The target is a DUF2147 domain-containing protein from Bacteroidota.

Target sequence: MTGMFTLVSLLTFAQKATDDLSGKWKTEEGQIILISKTGDVFNGVSENEKGTVLKDVKFTGGKWKGIIQKPNGNAKADCEIVLDGKNLRIVAKKSFFTKKMVWTKS

Starting minibinder sequence: DLEKKFIARKFSKNAERKERIDKETMRKKVKINKEKDEKERKKLKKKLDKSVKKDKKKLRKIVNDKLNDLPASVALKYRKELMDPVNN

Structure prediction before any mutation:
Amino acid sequence: MTGMFTLVSLLTFAQKATDDLSGKWKTEEGQIILISKTGDVFNGVSENEKGTVLKDVKFTGGKWKGIIQKPNGNAKADCEIVLDGKNLRIVAKKSFFTKKMVWTKS
Amino acid sequence: DLEKKFIARKFSKNAERKERIDKETMRKKVKINKEKDEKERKKLKKKLDKSVKKDKKKLRKIVNDKLNDLPASVALKYRKELMDPVNN
């Protein structure tokens, strides 16, 4: 069971340039992020805090990469994003620190 | 490198505390935003801001003190990277 499920999970996590990250996403804290596409780039804004949270998210080297930040523009970090069905799995890295979060389609 | 790995481990609990503060703060902001009375909403947000500043000040002091306990050359090398999260 675990081995087969793991293999299926790997196939499910394959990312494509045609993935659509757009829509309303709910963070673990209950914040609503609206992701929209302009050209090949996705950006996300917080409806609650009225500011940019995801910036310049592009498909690069088989992965979605961009900048994650606080709505006020502070605390910027590089991020990688994986679309997994109704889940958006985000890994943020800056210096020594890594933060993982999961947003759910709303 | 081994030095970065040692520093990351030494400050890991402080990073966890900062993450908890940020998460709790955002949960409270979401809850406050549901308050219909604008005057009450502003009051709660101001109280939250004060509480968060206090928590971050305490954490900032802890991180600074731990940096000062390191050899001066090591502290100088990592001070910005370790202080930036707790300053923001």

All structures and effects on binding here are computed predictions, not measurements.

Design 1. Changing Glu19 to Arg, Lys29 to Gln and Asn33 to Asp in the binder is predicted to weaken binding greatly relative to the starting design. Previously, Glu19 lay against target Lys99, Lys29 formed a salt bridge with target Glu49, and Asn33 grazed target Asn48 and Glu49. The variant has no reliable placement. Charge is a plausible cause, since the edits remove an attractive pair and put like charges near both Lys99 and Glu49.

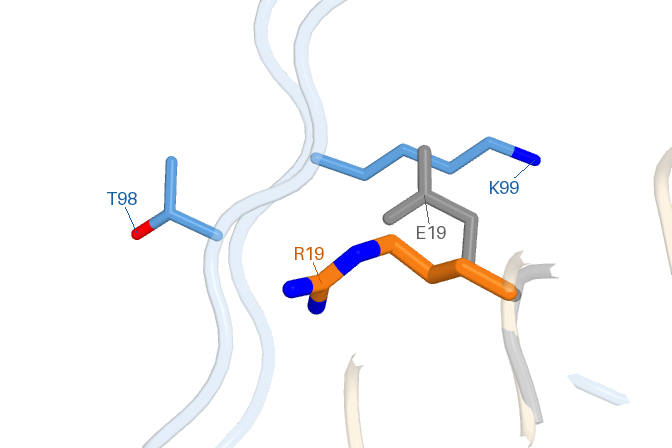
Glu19 to Arg, overlaid on the earlier pose, with the old side chain gray, the new one orange, and target Thr98 and Lys99 blue. Throughout, dashed lines are the polar contacts of just the one model drawn; the discussion ignores those that don't recur across predictions.

Design 2. The binder with Ala15 to Gln, Met26 to Val and Lys29 to Tyr is expected to bind less avidly than the running best, still the starting design. Gln15 keeps alanine's contact with target Phe97. The shorter Val26 retains target Glu29 and Gln31 but misses Glu49, and Tyr29 gives up the salt bridge to that same glutamate. Letting go of Glu49 may explain the decline.

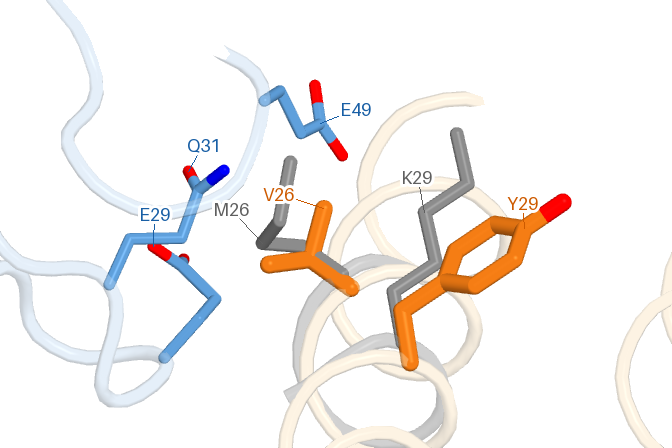
Met26 to Val and Lys29 to Tyr, with target Glu29, Gln31 and Glu49.

Design 3. For Lys29 to Arg, predicted affinity improves over the running best. Arg29 preserves the salt bridge with target Glu49 and also rests against that residue. Its broad guanidinium group probably supplies more contact surface with the same charge. The edit is carried forward.

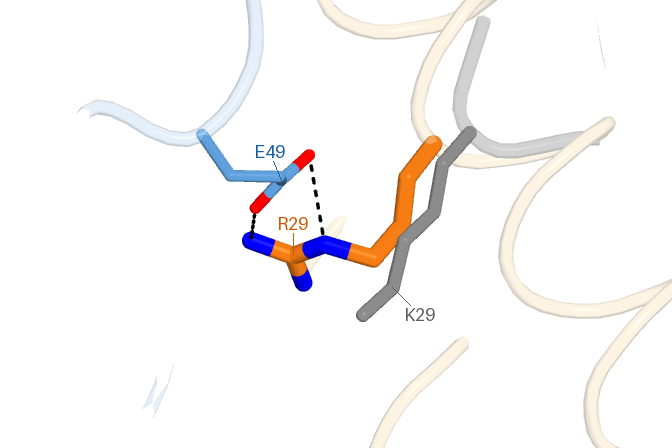
Lys29 to Arg, with target Glu49.

Design 4. Binding is evaluated for Ile7 to Met, Val74 to Leu and Glu81 to Asp, which together are predicted to hurt it badly. Ile7 touched target Phe96, Glu81 lay against target Ser95 and Phe96, and Val74 had no consistent partner. The shorter Asp81 might fall short of that target loop, but with no dependable pose the cause stays open.

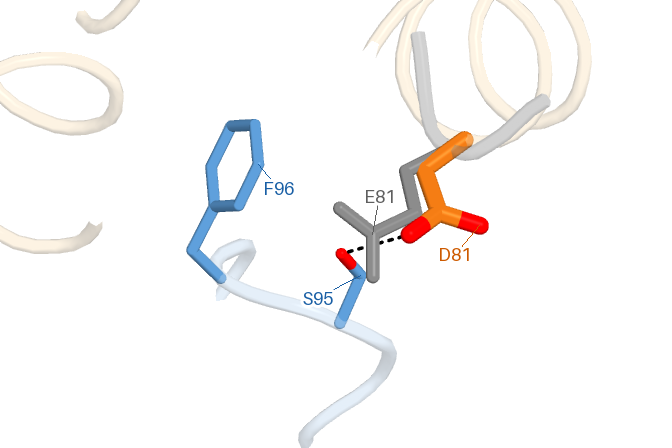
Glu81 to Asp, with target Ser95 and Phe96.

Design 5. The variant with Ile7 to Met, Leu76 to Lys and Pro85 to His outperforms the running best in modelled binding. Met7 stays on target Phe96, and position 76 has no lasting contact with either side chain. Pro85 made no stable contact in the running best, whereas His85 meets target Phe97; binder Asn88 also gains target Ala75. An imidazole against an aromatic ring could be the benefit, though no edit is isolated. All three are kept.

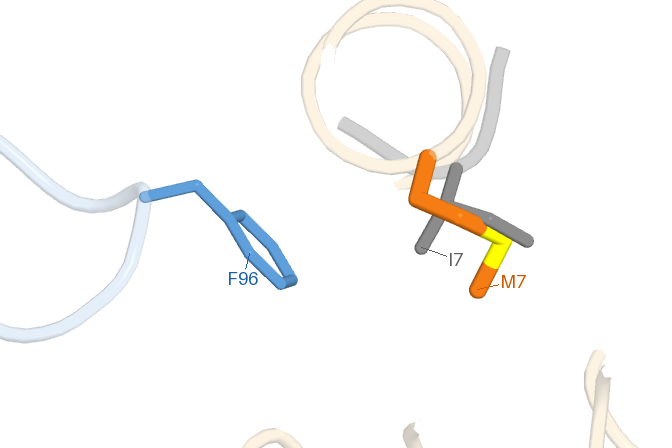
Ile7 to Met, with target Phe96.

Design 6. Changing Lys23 to Arg and Lys56 to Asp is predicted to weaken binding. Arg23 still touches target Glu29 but lacks lysine's salt bridge to target Glu28. Asp56 removes a positive charge near target Lys70 without forming a pair. Binder Met26 also loses target Glu49, and binder Asn33 loses its hydrogen bond to the backbone of target Asn48. These losses seem to outweigh any relief from repulsion.

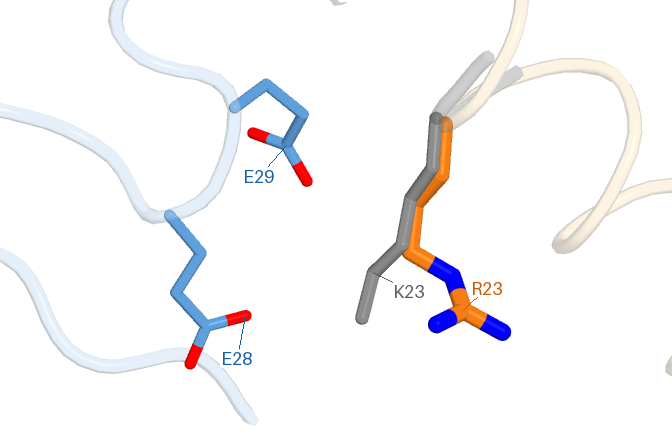
Lys23 to Arg, with target Glu28 and Glu29.

Design 7. For Glu19 to Thr and Arg29 to Asn, predicted affinity declines steeply from the running best. Glu19 and Arg29 formed salt bridges with target Lys99 and Glu49, respectively. Their shorter, neutral replacements only brush those partners, and binder Met26 slips off Glu49. Removing both charge pairs is the likely cost.

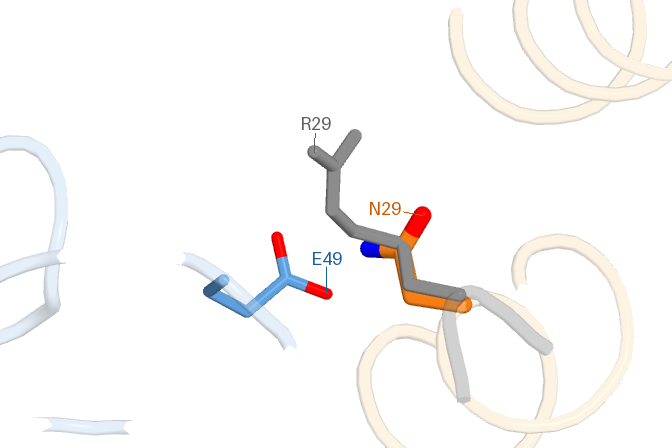
Arg29 to Asn, with target Glu49.

Design 8. Binding is evaluated for Lys4 to His and Leu82 to Val, which are predicted to help it. Lys4 only skimmed target Phe96, while His4 sits against target Ser95 and Phe96. Val82 keeps leucine's contact with Phe96 but drops target Phe97. The histidine ring may cover this loop better, or the smaller valine may let it settle. Both edits join the running best.

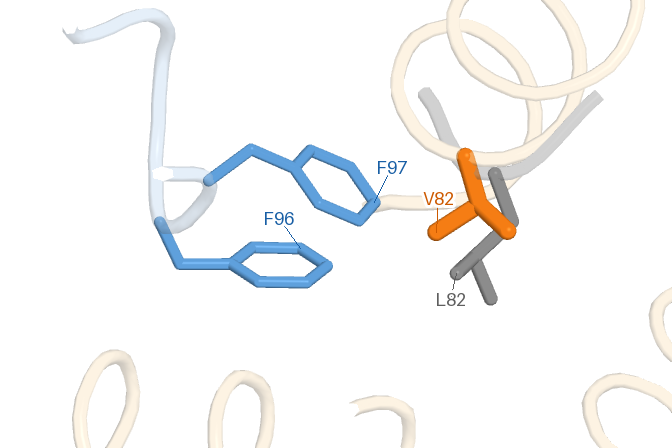
Leu82 to Val, with target Phe96 and Phe97.

Design 9. The binder with Lys13 to Pro and Glu19 to Asp is expected to bind less avidly than the running best. Asp19 touches target Lys99 without the former salt bridge. Binder Phe11 gains target Phe97, while binder Met26 loses target Pro71. Neither residue at position 13 steadily engages the target, but proline lacks a backbone amide hydrogen and could distort the first helix.

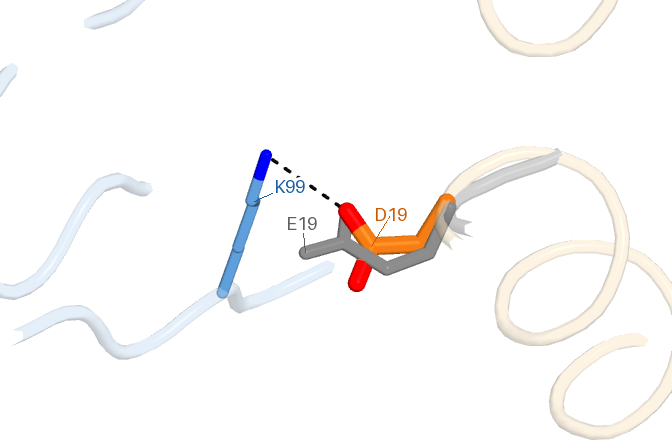
Glu19 to Asp, with target Lys99.

Design 10. With Glu19 to Asp alone, the variant's computed binding roughly parallels the running best. Asp19 holds the salt bridge to target Lys99, though without glutamate's packing. A shorter acid therefore appears tolerable, which points to the proline, alone or in combination, as the trouble in design 9. Glu19 is retained.

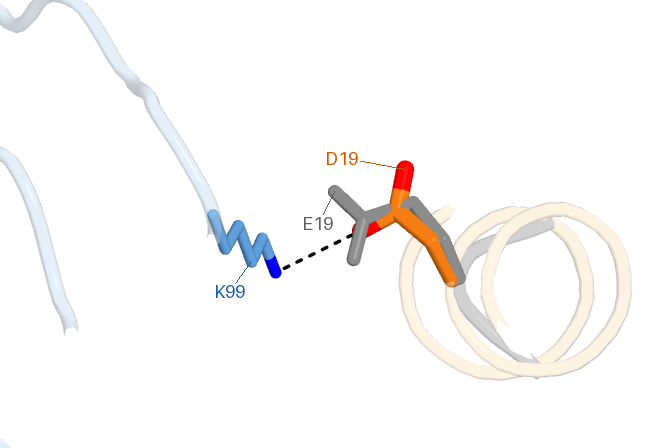
Glu19 to Asp as a single edit, with target Lys99.

Design 11. Changing Lys18 to Tyr in the binder is predicted to weaken binding sharply. Lys18 sat near the like charge of target Lys70, and Tyr18 finds no regular partner. Binder Glu81 trades its hydrogen bond to target Ser95 for contact with target Phe96, while binder Ser12 and Asp84 gain target Phe97 and Lys94, respectively. These contacts do not explain so large a drop.

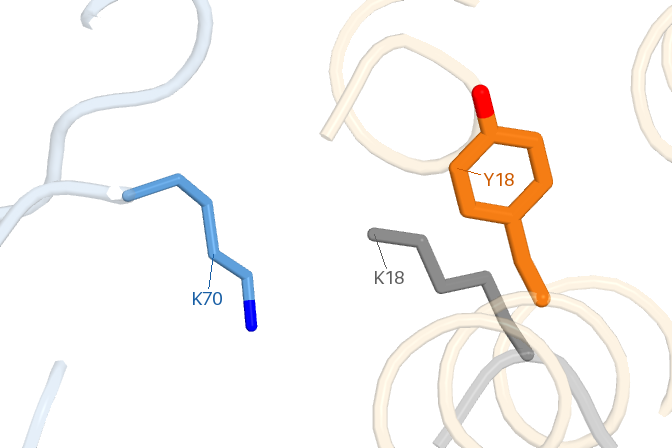
Lys18 to Tyr, with target Lys70.

Design 12. The binder with Glu19 to Leu, Asp22 to Glu and Arg27 to Lys is expected to bind far less avidly than the running best. Glu19 and Asp22 paired with target Lys99 and Lys70, while Arg27 hardly reached target Glu29. No trustworthy complex emerges. Leucine cannot form a salt bridge, and the longer acid at position 22 may fit its lysine poorly.

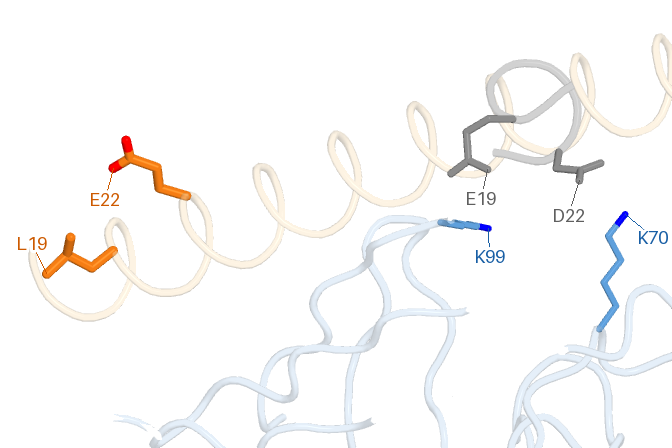
Glu19 to Leu and Asp22 to Glu, overlaid on the earlier pose, with target Lys70 and Lys99.

Design 13. For Phe11 to Ala, Met26 to Arg and Arg29 to Ser, predicted affinity falls far below the running best. Phe11 leaned on target Phe96, Met26 nestled among target Glu29, Gln31, Glu49 and Pro71, and Arg29 paired with Glu49. The new placement is uncertain, perhaps because the edits disturb the aromatic and acidic patches at once.

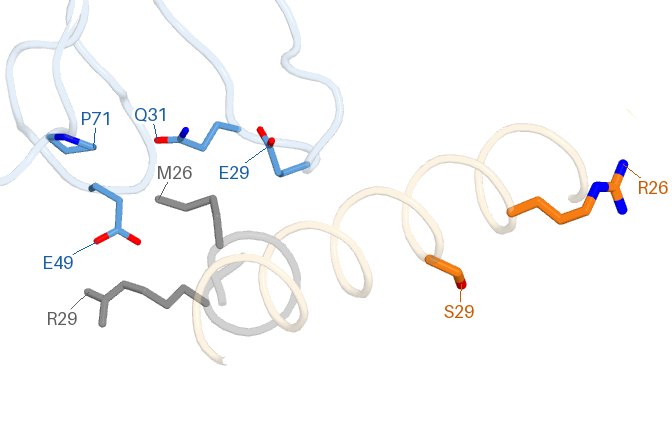
Met26 to Arg and Arg29 to Ser, overlaid on the earlier pose, with target Glu29, Gln31, Glu49 and Pro71.

Design 14. Binding is evaluated for Met26 to Tyr, which is predicted to hurt it. Tyr26 keeps target Glu29, Gln31 and Glu49 and adds a hydrogen bond to target Asn48, but loses target Pro71. Binder Ala8, Arg29 and Val30 lose their packing against target Phe96, Glu49 and Gly30, respectively. The rigid ring seems to fit less well than flexible methionine, loosening contacts elsewhere.

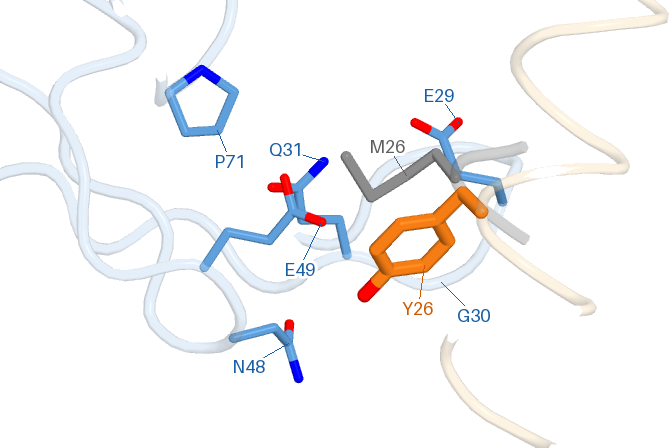
Met26 to Tyr, with target Glu29, Gly30, Gln31, Asn48, Glu49 and Pro71.

Design 15. The variant with Asp22 to Val, Arg29 to Tyr and Tyr78 to Phe greatly underperforms the running best in modelled binding. It cannot be placed with confidence. Asp22 and Arg29 supplied salt bridges to target Lys70 and Glu49, which neutral replacements cannot make. That probably matters more than removing the hydroxyl from Tyr78, which lay against target Phe96, but the effects are not separated.

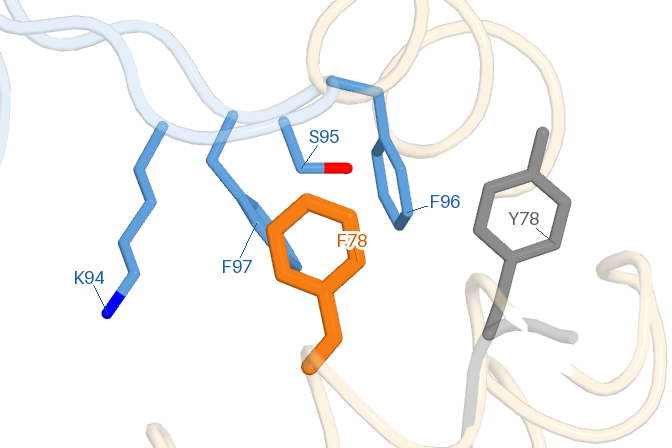
Tyr78 to Phe, overlaid on the earlier pose, with target Lys94, Ser95, Phe96 and Phe97.

Design 16. Changing Glu19 to Pro and Arg29 to His is predicted to weaken binding severely. The old side chains paired with target Lys99 and Glu49, and the variant yields no credible pose. Proline removes the acid and may bend the helix, while histidine is shorter than arginine and mostly uncharged at neutral pH.

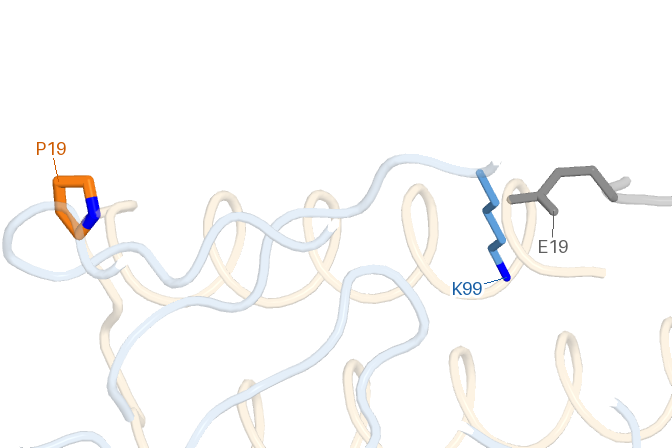
Glu19 to Pro, overlaid on the earlier pose, with target Lys99.

Design 17. The binder with Glu19 to Met, Arg27 to Lys and Arg29 to His is expected to bind much less avidly than the running best. The binder moves on the target, and none of the new side chains holds a contact. The salt bridges to target Lys99 and Glu49 vanish, as does Arg27's faint touch on target Glu29. Binder Met26 loses target Glu49 and Pro71, and binder Val30 loses target Gln31. This suggests that the charge pairs help position the first helix.

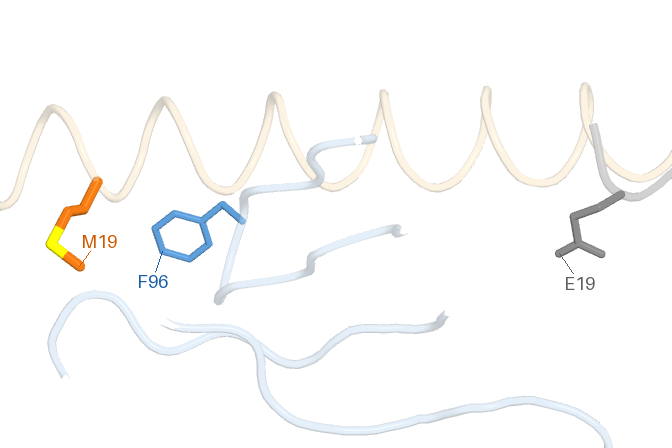
Glu19 to Met, with the old binder overlaid on the new pose and target Phe96 drawn.

Design 18. For Met26 to Arg and His85 to Tyr, predicted affinity shows a large decline from the running best. Tyr85 keeps histidine's contact with target Phe97. Arg26 forms a salt bridge with target Glu29, but leaves target Gln31, Glu49 and Pro71 and approaches the positive target Lys99. Binder Arg29 loses both its packing and its salt bridge with Glu49, and binder Asn33 loses its bond to the backbone of target Asn48. Arg26 is the likelier cause, apparently gaining its pair at the expense of the surrounding network.

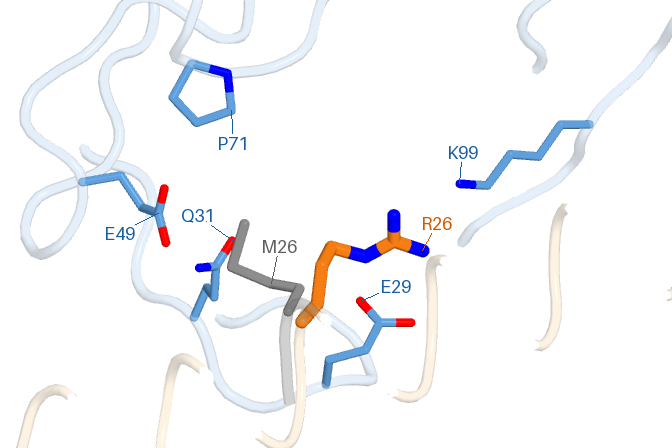
Met26 to Arg, with target Glu29, Gln31, Glu49, Pro71 and Lys99.

The overall best is design 8, which carries Lys4 to His, Ile7 to Met, Lys29 to Arg, Leu76 to Lys, Leu82 to Val and Pro85 to His. It is predicted to bind far better than the start, with a confidently modelled interface.

Final sequence: DLEHKFMARKFSKNAERKERIDKETMRKRVKINKEKDEKERKKLKKKLDKSVKKDKKKLRKIVNDKLNDLPASVAKKYRKEVMDHVNN

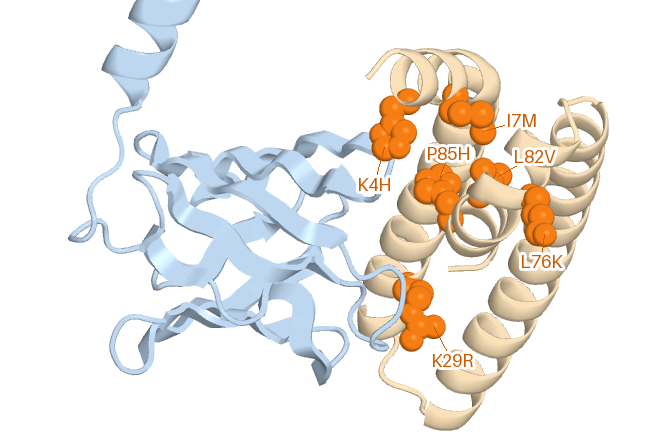
The whole final complex, with the target pale blue, the binder pale orange, and side chains that differ from the start as orange spheres.

The predictions favor a binder that surrounds target Phe96 and Phe97 with nonpolar and ring-bearing side chains. Binder His4, Met7, Ala8, Phe11, Tyr78 and Val82 cover Phe96, while Ala15 and His85 meet Phe97 and Glu81 hydrogen-bonds to target Ser95. The edits kept here arrive in groups, so their individual worth is unknown.

Along the first helix, the predictions favor complementary charges: Glu or Asp at position 19 for target Lys99, Asp22 for target Lys70, Lys23 for target Glu28, and Arg29 for target Glu49. Among these, position 26 fares best with flexible, uncharged methionine. They disfavor designs that neutralize the salt bridges, put Val, Tyr or Arg at position 26, or introduce proline into this helix, although most of that evidence comes from combined edits. They also favor Lys18 over tyrosine despite the nearby target Lys70, so an apparent repulsion is not enough reason to replace a residue.